Substitutions in a minibinder against the co-chaperone HscB

The target is a co-chaperone protein HscB homolog from Gammaproteobacteria: MQVPEDYFSLFSLERRFAIDKNALAANFRALQKENHPDKVAADDEQAKLLAVQKSSLLNDAYATLKSPLARAGYLLTLQGVDVEGVSQDDLDMAVLMEQMELREKVAEAPAGEAGLAVLLPIKRDIQSRIETREQRFVANLEADDLSSAKRVFHELQFLHKLFQEIEVSEEKRLGY

The starting design is a 63-residue minibinder: MDPIEKKFKQIIIALVLKWMIIDKAKEQSDDSEDKKVLSEMEKILDKALFKVFKEFKKIIKKQ

Folding the sequences together gives this model.
């Protein structure tokens, strides 16, 4: 019984930010089908417990690698970086001010469907900022600049939160 | 950097860090009452952050 070194190896993926999403999904489904608790003898309580535990691990690993933000945080954790502990040196004031300006624009958007015309360009801007940060995150990891990679990761956290706030705001205006 | 500007920067960073902690706790909580409390704390921090941010912009504009 072999224990995989990390979540990437569990799904036969290389340890990097850019992954084959189709391979991830296919490997997850194959592993879940192979390890399904229903394939264990009904009277083997230990085998049932192990199957449930492995299924839970597979779900956690899949959820982590499927999300670009969670994947980035996991990569930092594998390098020994404490992503939960954030200090002033981990944040760039100029970037925070820019992100706060975007949050103000979202908060000031008109109520109702008229606000959708205001929110859509902001959402596109945030998606572009996310893509740029992802590229910089990869570059910092490849250069072994973990402090800069951590700083960019926290910028991504803020941008993803704002993106989610806009989506919730859009759903309310659309009646969902 | 102006000493007042530096102190506002530190306050903004501290508020952002606490906001991130509360957001994480909301994501991890399974208890609906805990989520309600965390949501109210997030609202208080968000209001404080916007107020401090507006005052900081006035200080930068004067310079």
């Amino acid at each position: 019984m072999q224990v995989p070194e990390d979540y990437f190896s569990l799904f036969s993926l290389e340890r990097r930010f850019a992954i084959d999403k189709n391979a991830l999904a296919a490997n997850f489904r194959a592993l879940q089908k192979e390890n399904h608790p229903d394939k264990v003898a009904a009277d083997d309580e230990q085998a049932k417990l192990l199957a449930v535990q492995k299924s839970s691990l597979l779900n956690d690993a899949y959820a982590t690698l499927k999300s670009p933000l969670a994947r980035a945080g996991y990569l930092l954790t594998l390098q020994g970086v404490d992503v939960e502990g954030v200090s002033q040196d981990d944040l760039d004031m100029a970037v925070l001010m820019e992100q706060m300006e975007l949050r103000e624009k979202v908060a000031e958007a008109p109520a109702g469907e008229a606000g959708l015309a205001v929110l859509l360009p902001i959402k596109r801007d945030i998606q572009s900022r996310i893509e740029t940060r992802e590229q910089r995150f990869v570059a910092n990891l490849e250069a072994d600049d973990l402090s800069s990679a951590k700083r960019v990761f926290h910028e991504l956290q803020f941008l993803h939160k704002l993106f989610q706030e806009i989506e919730v705001s859009e759903e309310k205006r659309l009646g969902y | 950097m102006d000493p007042i500007e530096k102190k506002f920067k530190q306050i903004i960073i501290a508020l952002v860090l606490k906001w991130m902690i509360i957001d994480k706790a909301k994501e991890q909580s399974d208890d609906s009452e805990d989520k309600k409390v965390l949501s109210e704390m997030e609202k208080i921090l968000d209001k404080a952050l916007f107020k401090v941010f507006k005052e900081f912009k006035k200080i930068i504009k004067k310079q």

The site combines a target loop, including Glu84, Val86 and Leu91, with a helical surface bearing Met93, Leu96, Met97, Met100 and Phe158. Charged target residues, among them Glu101, Arg103, Glu104 and Lys161, accompany this hydrophobic patch. The binder's first helix lies against the loop, Leu96 and Phe158, while its second covers the stretch from Met97 to Glu104.

All structures and binding outcomes here are computed, not measured. Each mutant is made from, and compared with, the best design so far, called the incumbent. Substitutions are always in the binder.

Mutant 1. The substitutions p.Val16Phe/p.Met20Trp enlarge two first-helix residues: Val16, which rests on target Leu96 and Phe158, and Met20, which meets target Gln157. Predicted affinity rises, and this mutant becomes the incumbent. Phe16 keeps the old partners and adds target Gln99, while Trp20 spreads across target Val86, Gln157, Phe158 and Lys161. The rings probably fill space that the smaller side chains left open, although their contributions cannot be separated. Nearby contacts shift too, and binder Lys24 loses its salt bridge to target Glu84.

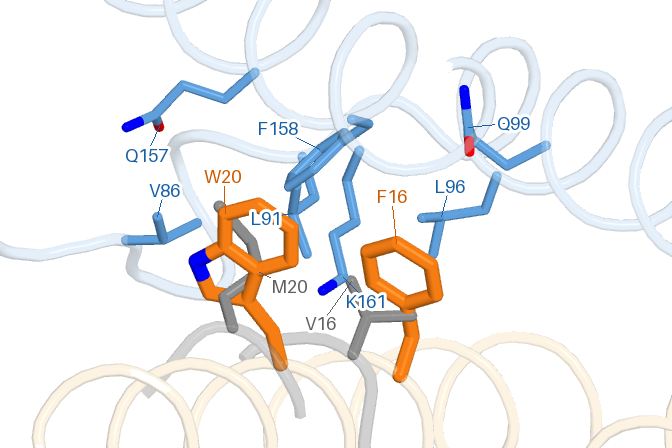
The substitutions p.Val16Phe/p.Met20Trp near target Val86, Leu96, Gln157 and Phe158, with old side chains gray, new ones orange and target residues blue. Throughout, dashed lines are the polar contacts of just the one model drawn; a bond that most other predictions lack is treated as absent in the text.

Mutant 2. In p.Phe16Pro/p.Phe56Leu, the replaced rings are Phe16, against target Leu96, Gln99 and Phe158, and second-helix Phe56, against target Met93 and Met97. The mutant is predicted to bind far worse, so the incumbent stays. No reliable bound arrangement emerges from which to read contacts. Proline lacks the backbone amide hydrogen that a helix needs, making distortion of the first helix a plausible cause.

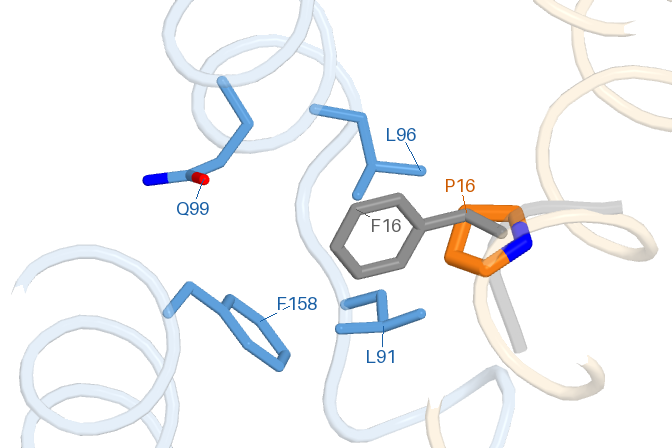
The p.Phe16Pro substitution, overlaid on the incumbent's pose, with target Leu91, Leu96, Gln99 and Phe158.

Mutant 3. With p.Glu27Asp/p.Phe50Gln, the changes fall on Glu27, which grazes target Lys161, and Phe50, which covers target Met100, Arg103 and Glu104. Predicted affinity is essentially unchanged, and neither substitution is kept. Asp27 remains marginal, and Gln50 only brushes Met100. The ring at position 50 seems to contribute less than its broad contact suggests.

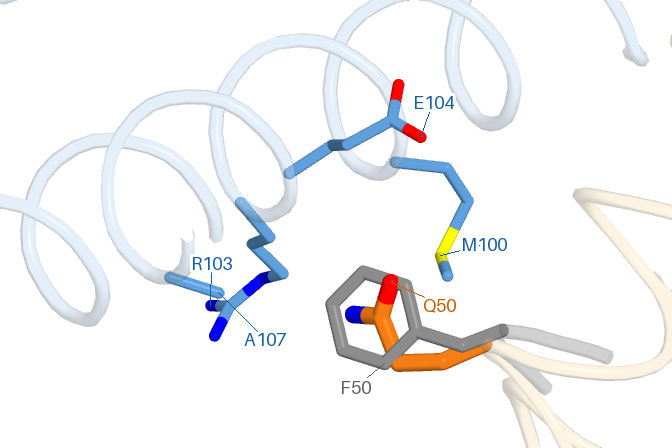
The p.Phe50Gln substitution beside target Met100, Arg103 and Glu104.

Mutant 4. Along the first helix, p.Lys9His/p.Ile13Trp/p.Leu17Phe alters Lys9 on target Met93, Ile13 on target Gln88 and Leu96, and Leu17 on target Val86, Ser87, Gln88 and Leu91. Predicted affinity falls, and the mutant is dropped. His9 still meets Met93, but Trp13 takes over Ser87, Gln88 and Leu91, leaving Phe17 with Val86 alone. Binder Trp20 also loses target Lys161. Two bulky rings a helical turn apart may crowd the loop.

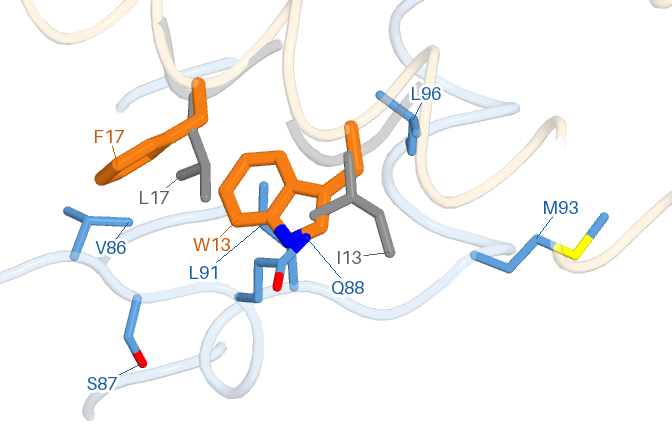
The substitutions p.Ile13Trp/p.Leu17Phe with target Val86, Ser87, Gln88 and Leu91.

Mutant 5. The single substitution p.Ile12Leu moves the branch point of a side chain lying on target Met93. It is predicted to be helpful and is carried forward. Leu12 makes only glancing contact with target Met93 and Leu96, while binder Phe16 gains target Leu91. Leucine's own contacts do not explain the gain; it may suit the helix better or let the neighboring ring settle.

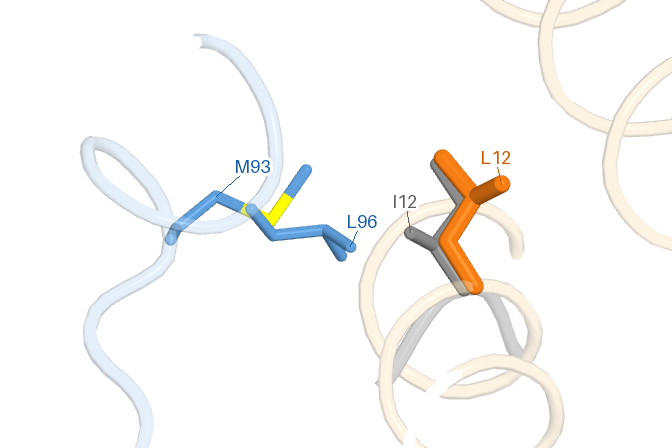
The p.Ile12Leu substitution next to target Met93 and Leu96.

Mutant 6. The combination p.Lys9Arg/p.Glu27Asp/p.Phe50Val replaces Lys9 on target Met93, Glu27, now salt-bridged to target Lys161, and Phe50 on target Met100, Arg103 and Glu104. It is predicted to be harmless but no improvement, so the incumbent stands. Arg9 holds on to Met93, whereas Asp27 and Val50 scarcely reach Lys161 and Met100, respectively. Binder Leu12 settles onto target Leu96. Again, Phe50 appears dispensable.

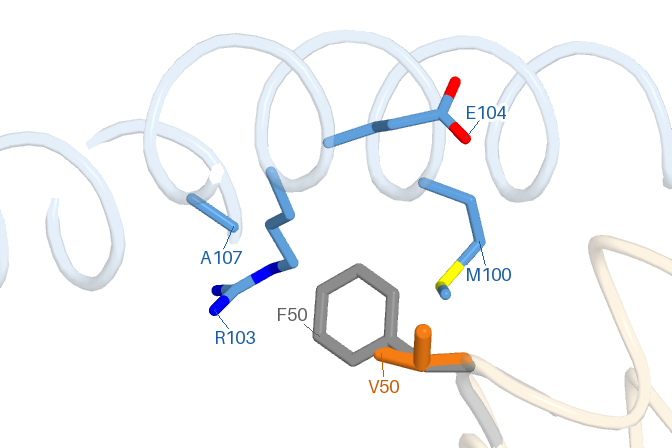
The p.Phe50Val substitution facing target Met100, Arg103 and Glu104.

Mutant 7. A charge reversal, p.Lys24Glu, affects a first-helix residue with no stable target contact in the incumbent. Predicted affinity decreases, and lysine is retained. Glu24 merely skims target Gly85, and binder Phe53 loses target Glu101. Because Lys24 paired with target Glu84 in the starting design, repulsion from that acid is a reasonable inference. Charge can matter without direct contact.

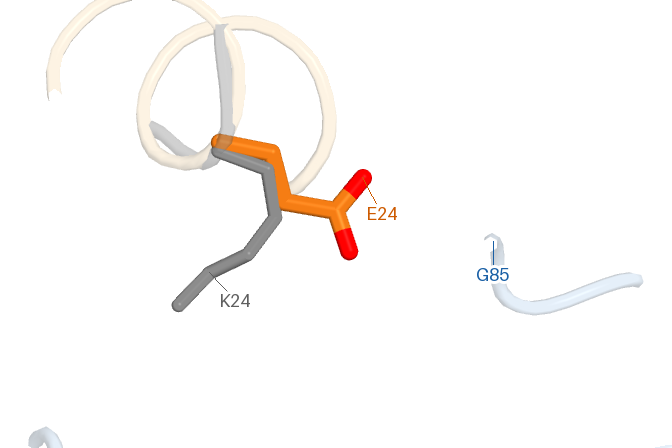
The p.Lys24Glu substitution near target Gly85.

Mutant 8. In p.Phe16Leu/p.Phe50Tyr, the outgoing Phe16 touches target Leu91, Leu96, Gln99 and Phe158, and Phe50 touches target Met100, Arg103 and Glu104. Predicted affinity falls sharply, and the pair is discarded. Leu16 retains only Phe158. Tyr50 leaves Met100 but keeps its other partners and hydrogen-bonds to the Arg103 backbone. Given the earlier tolerance at position 50, the lost packing at position 16 is the likelier cause.

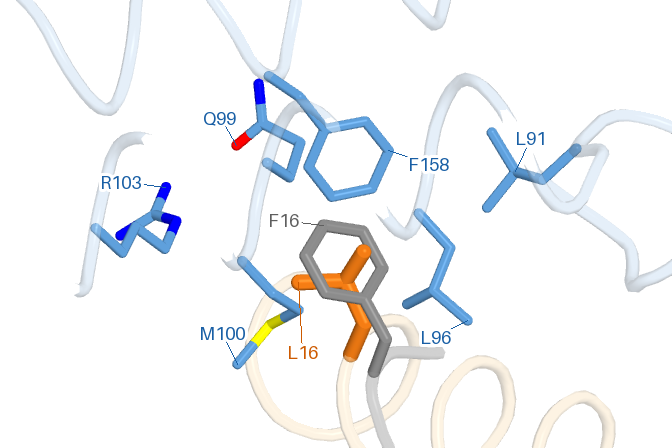
The p.Phe16Leu substitution among target Leu91, Leu96, Gln99 and Phe158.

Mutant 9. The set p.Phe16His/p.Gln28Glu/p.Phe53His changes Phe16 in that same pocket, Gln28 at the fringe of target Glu84, and Phe53 on target Met97, Met100 and Glu101. It is predicted to diminish binding greatly and is not kept. The modelled complex is too uncertain to assign contacts. Polar histidines probably match both hydrophobic patches poorly, and Glu28 may repel Glu84.

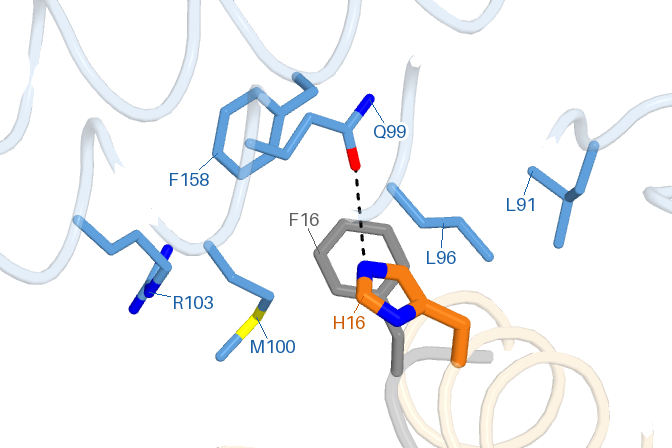
The p.Phe16His substitution with target Leu91, Leu96, Gln99 and Phe158.

Mutant 10. On the second helix, p.Phe53Leu/p.Lys54Asn replaces the ring over target Met97, Met100 and Glu101 and a lysine that just reaches target Glu104. This mutant is predicted to bind worse, leaving the incumbent in place. Leu53 keeps the methionines but loses Glu101, Asn54 has no lasting contact, and binder Phe56 slips off Met97. Reduced coverage of this target helix may be responsible, though the lost positive charge could contribute.

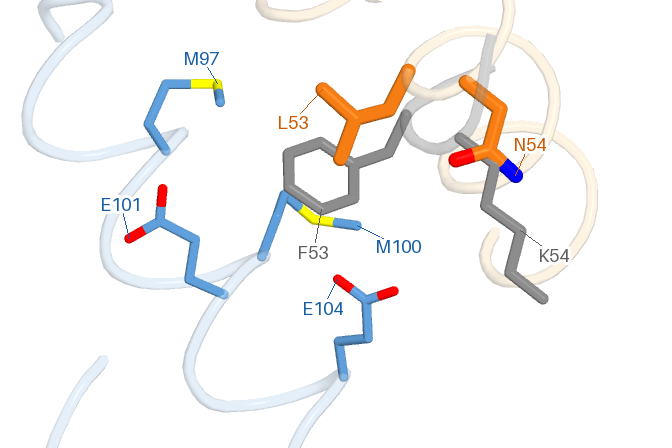
The substitutions p.Phe53Leu/p.Lys54Asn opposite target Met97, Met100, Glu101 and Glu104.

Mutant 11. The pair p.Asp23Leu/p.Phe56Asn exchanges Asp23, which lies against target Lys161 and forms a salt bridge with it, and Phe56, which sits on target Met93 and Met97. It is predicted to be harmful and is set aside. Leu23 still touches Lys161 but cannot pair with its charge, and Asn56 hardly reaches Met97. Either the missing salt bridge or the lost hydrophobic packing could account for the result.

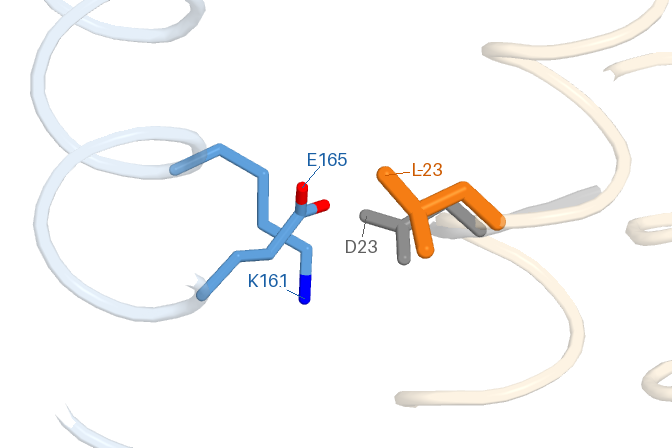
The p.Asp23Leu substitution near target Lys161 and Glu165.

Mutant 12. With p.Phe16Leu/p.Leu17Val, two neighbors shrink: Phe16, on target Leu91, Leu96, Gln99 and Phe158, and Leu17, on target Val86, Gln88 and Leu91. Predicted affinity decreases steeply, and the incumbent remains. Leu16 keeps only Phe158, and Val17 only Val86. As in mutant 8, hydrophobicity alone seems insufficient at position 16 without the ring's reach, although neither mutant isolates that substitution.

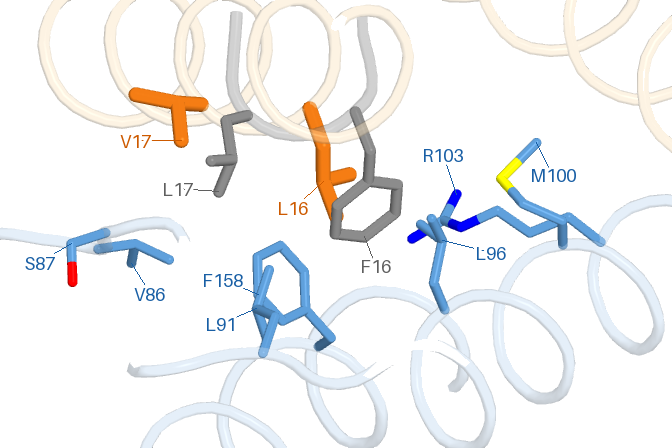
The substitutions p.Phe16Leu/p.Leu17Val with target Val86, Leu91, Leu96 and Phe158.

Mutant 13. In p.Glu33Val/p.Phe53Trp, the old Glu33 has no persistent target partner, while Phe53 lies across target Met97, Met100 and Glu101. Predicted affinity increases, and both substitutions enter the incumbent. Trp53 preserves that packing and adds a hydrogen bond to target Glu104; Val33 stays out of contact. Tryptophan is the likelier contributor, since it offers a broad face to the methionines and a ring NH to the acid.

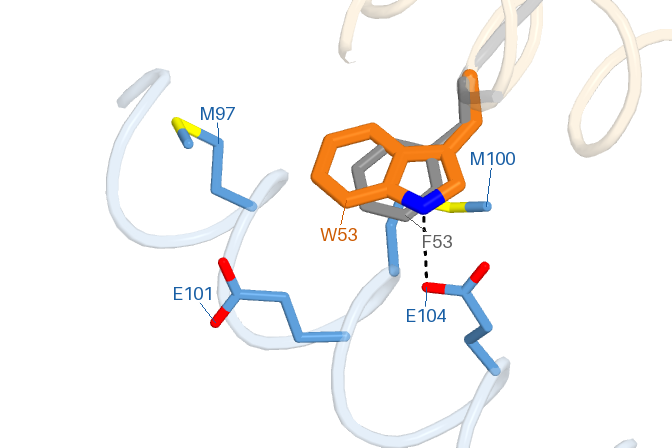
The p.Phe53Trp substitution against target Met97, Met100, Glu101 and Glu104.

Mutant 14. The substitutions p.Lys9Gln/p.Gln28Lys/p.Asp46Asn change Lys9 on target Met93, Gln28, which lightly touches target Glu84, and Asp46, which now lacks a stable partner. Together they are predicted to boost binding, and all are carried forward. Gln9 keeps Met93, Lys28 forms a salt bridge with Glu84, and Asn46 remains unpaired. Binder Leu12 also closes onto target Leu96. The new charge pair is a plausible explanation, consistent with mutant 7, but is not tested alone.

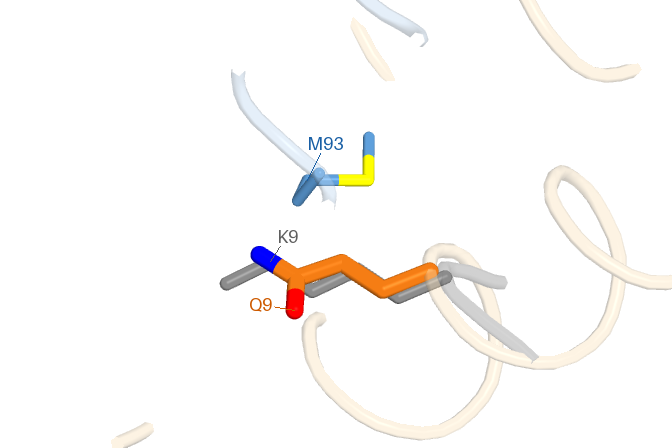
The p.Lys9Gln substitution beside target Met93.

Mutant 15. The substitution p.Ala48Gln lengthens a second-helix residue that makes no sustained contact with the target. Predicted affinity stays about level, and alanine is kept. Gln48 finds no partner either, which probably explains the indifference.

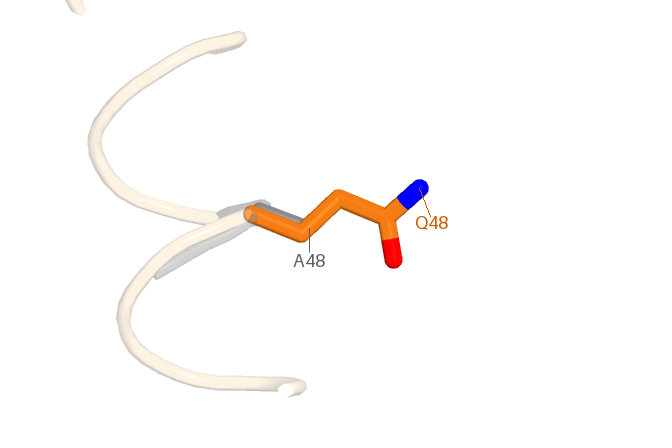
The p.Ala48Gln substitution, with no target residue close enough to draw.

Mutant 16. In p.Lys18Glu/p.Asp23Ala/p.Phe50Leu, Lys18 starts without a regular partner, Asp23 bridges to target Lys161, and Phe50 covers target Met100, Arg103 and Glu104. Predicted affinity hardly moves, so the incumbent holds. Glu18 stays unengaged, Ala23 only grazes Lys161, and Leu50 keeps just Glu104. Binder Glu27 also loses its bridge to Lys161, but binder Glu42 forms one, perhaps compensating. This tolerance at position 23 hints that losing Phe56 mattered in mutant 11.

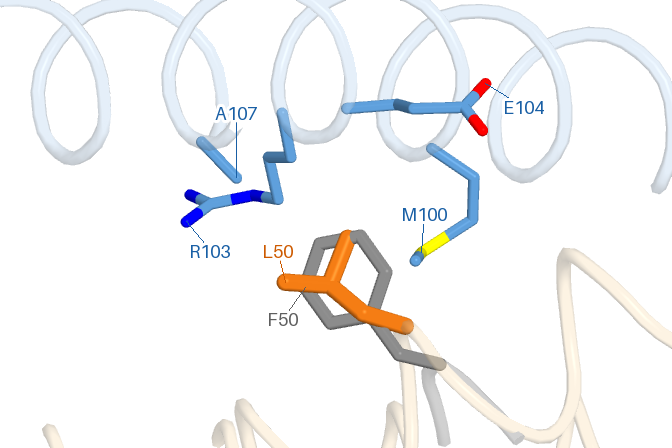
The p.Phe50Leu substitution near target Met100, Arg103 and Glu104.

The best design overall is mutant 14, which accumulates p.Lys9Gln/p.Ile12Leu/p.Val16Phe/p.Met20Trp/p.Gln28Lys/p.Glu33Val/p.Asp46Asn/p.Phe53Trp. It is predicted to bind far better than the starting design, and its interface is modelled with confidence.

Its sequence is: MDPIEKKFQQILIALFLKWWIIDKAKEKSDDSVDKKVLSEMEKILNKALFKVWKEFKKIIKKQ

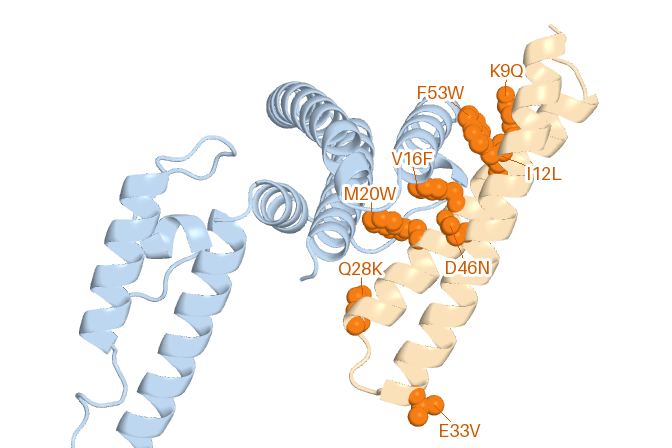
The whole final complex, with the target pale blue, the binder pale orange and side chains that differ from the start as orange spheres.

Against this target, the predictions favor large aromatic side chains on both binder helices. Phe16 fits among target Leu91, Leu96, Gln99 and Phe158, with Trp20 alongside on target Gln157, Phe158 and Lys161. Trp53 covers target Met97 and Met100 while hydrogen-bonding to Glu104. Around these anchors, the favored binder has aliphatic Leu12, Ile13 and Leu17 and a hydrophobic Phe56.

At the edges, the predictions favor lysine at binder positions 24 and 28, near target Glu84, and probably an acidic residue within reach of target Lys161. Binder positions 9, 48 and 50 appear more permissive. Although most of the evidence comes from combined substitutions, the predictions argue against proline at position 16, smaller or more polar residues at 16, 53 or 56, paired bulky rings at 13 and 17, and negative charge facing the target's Glu84 loop.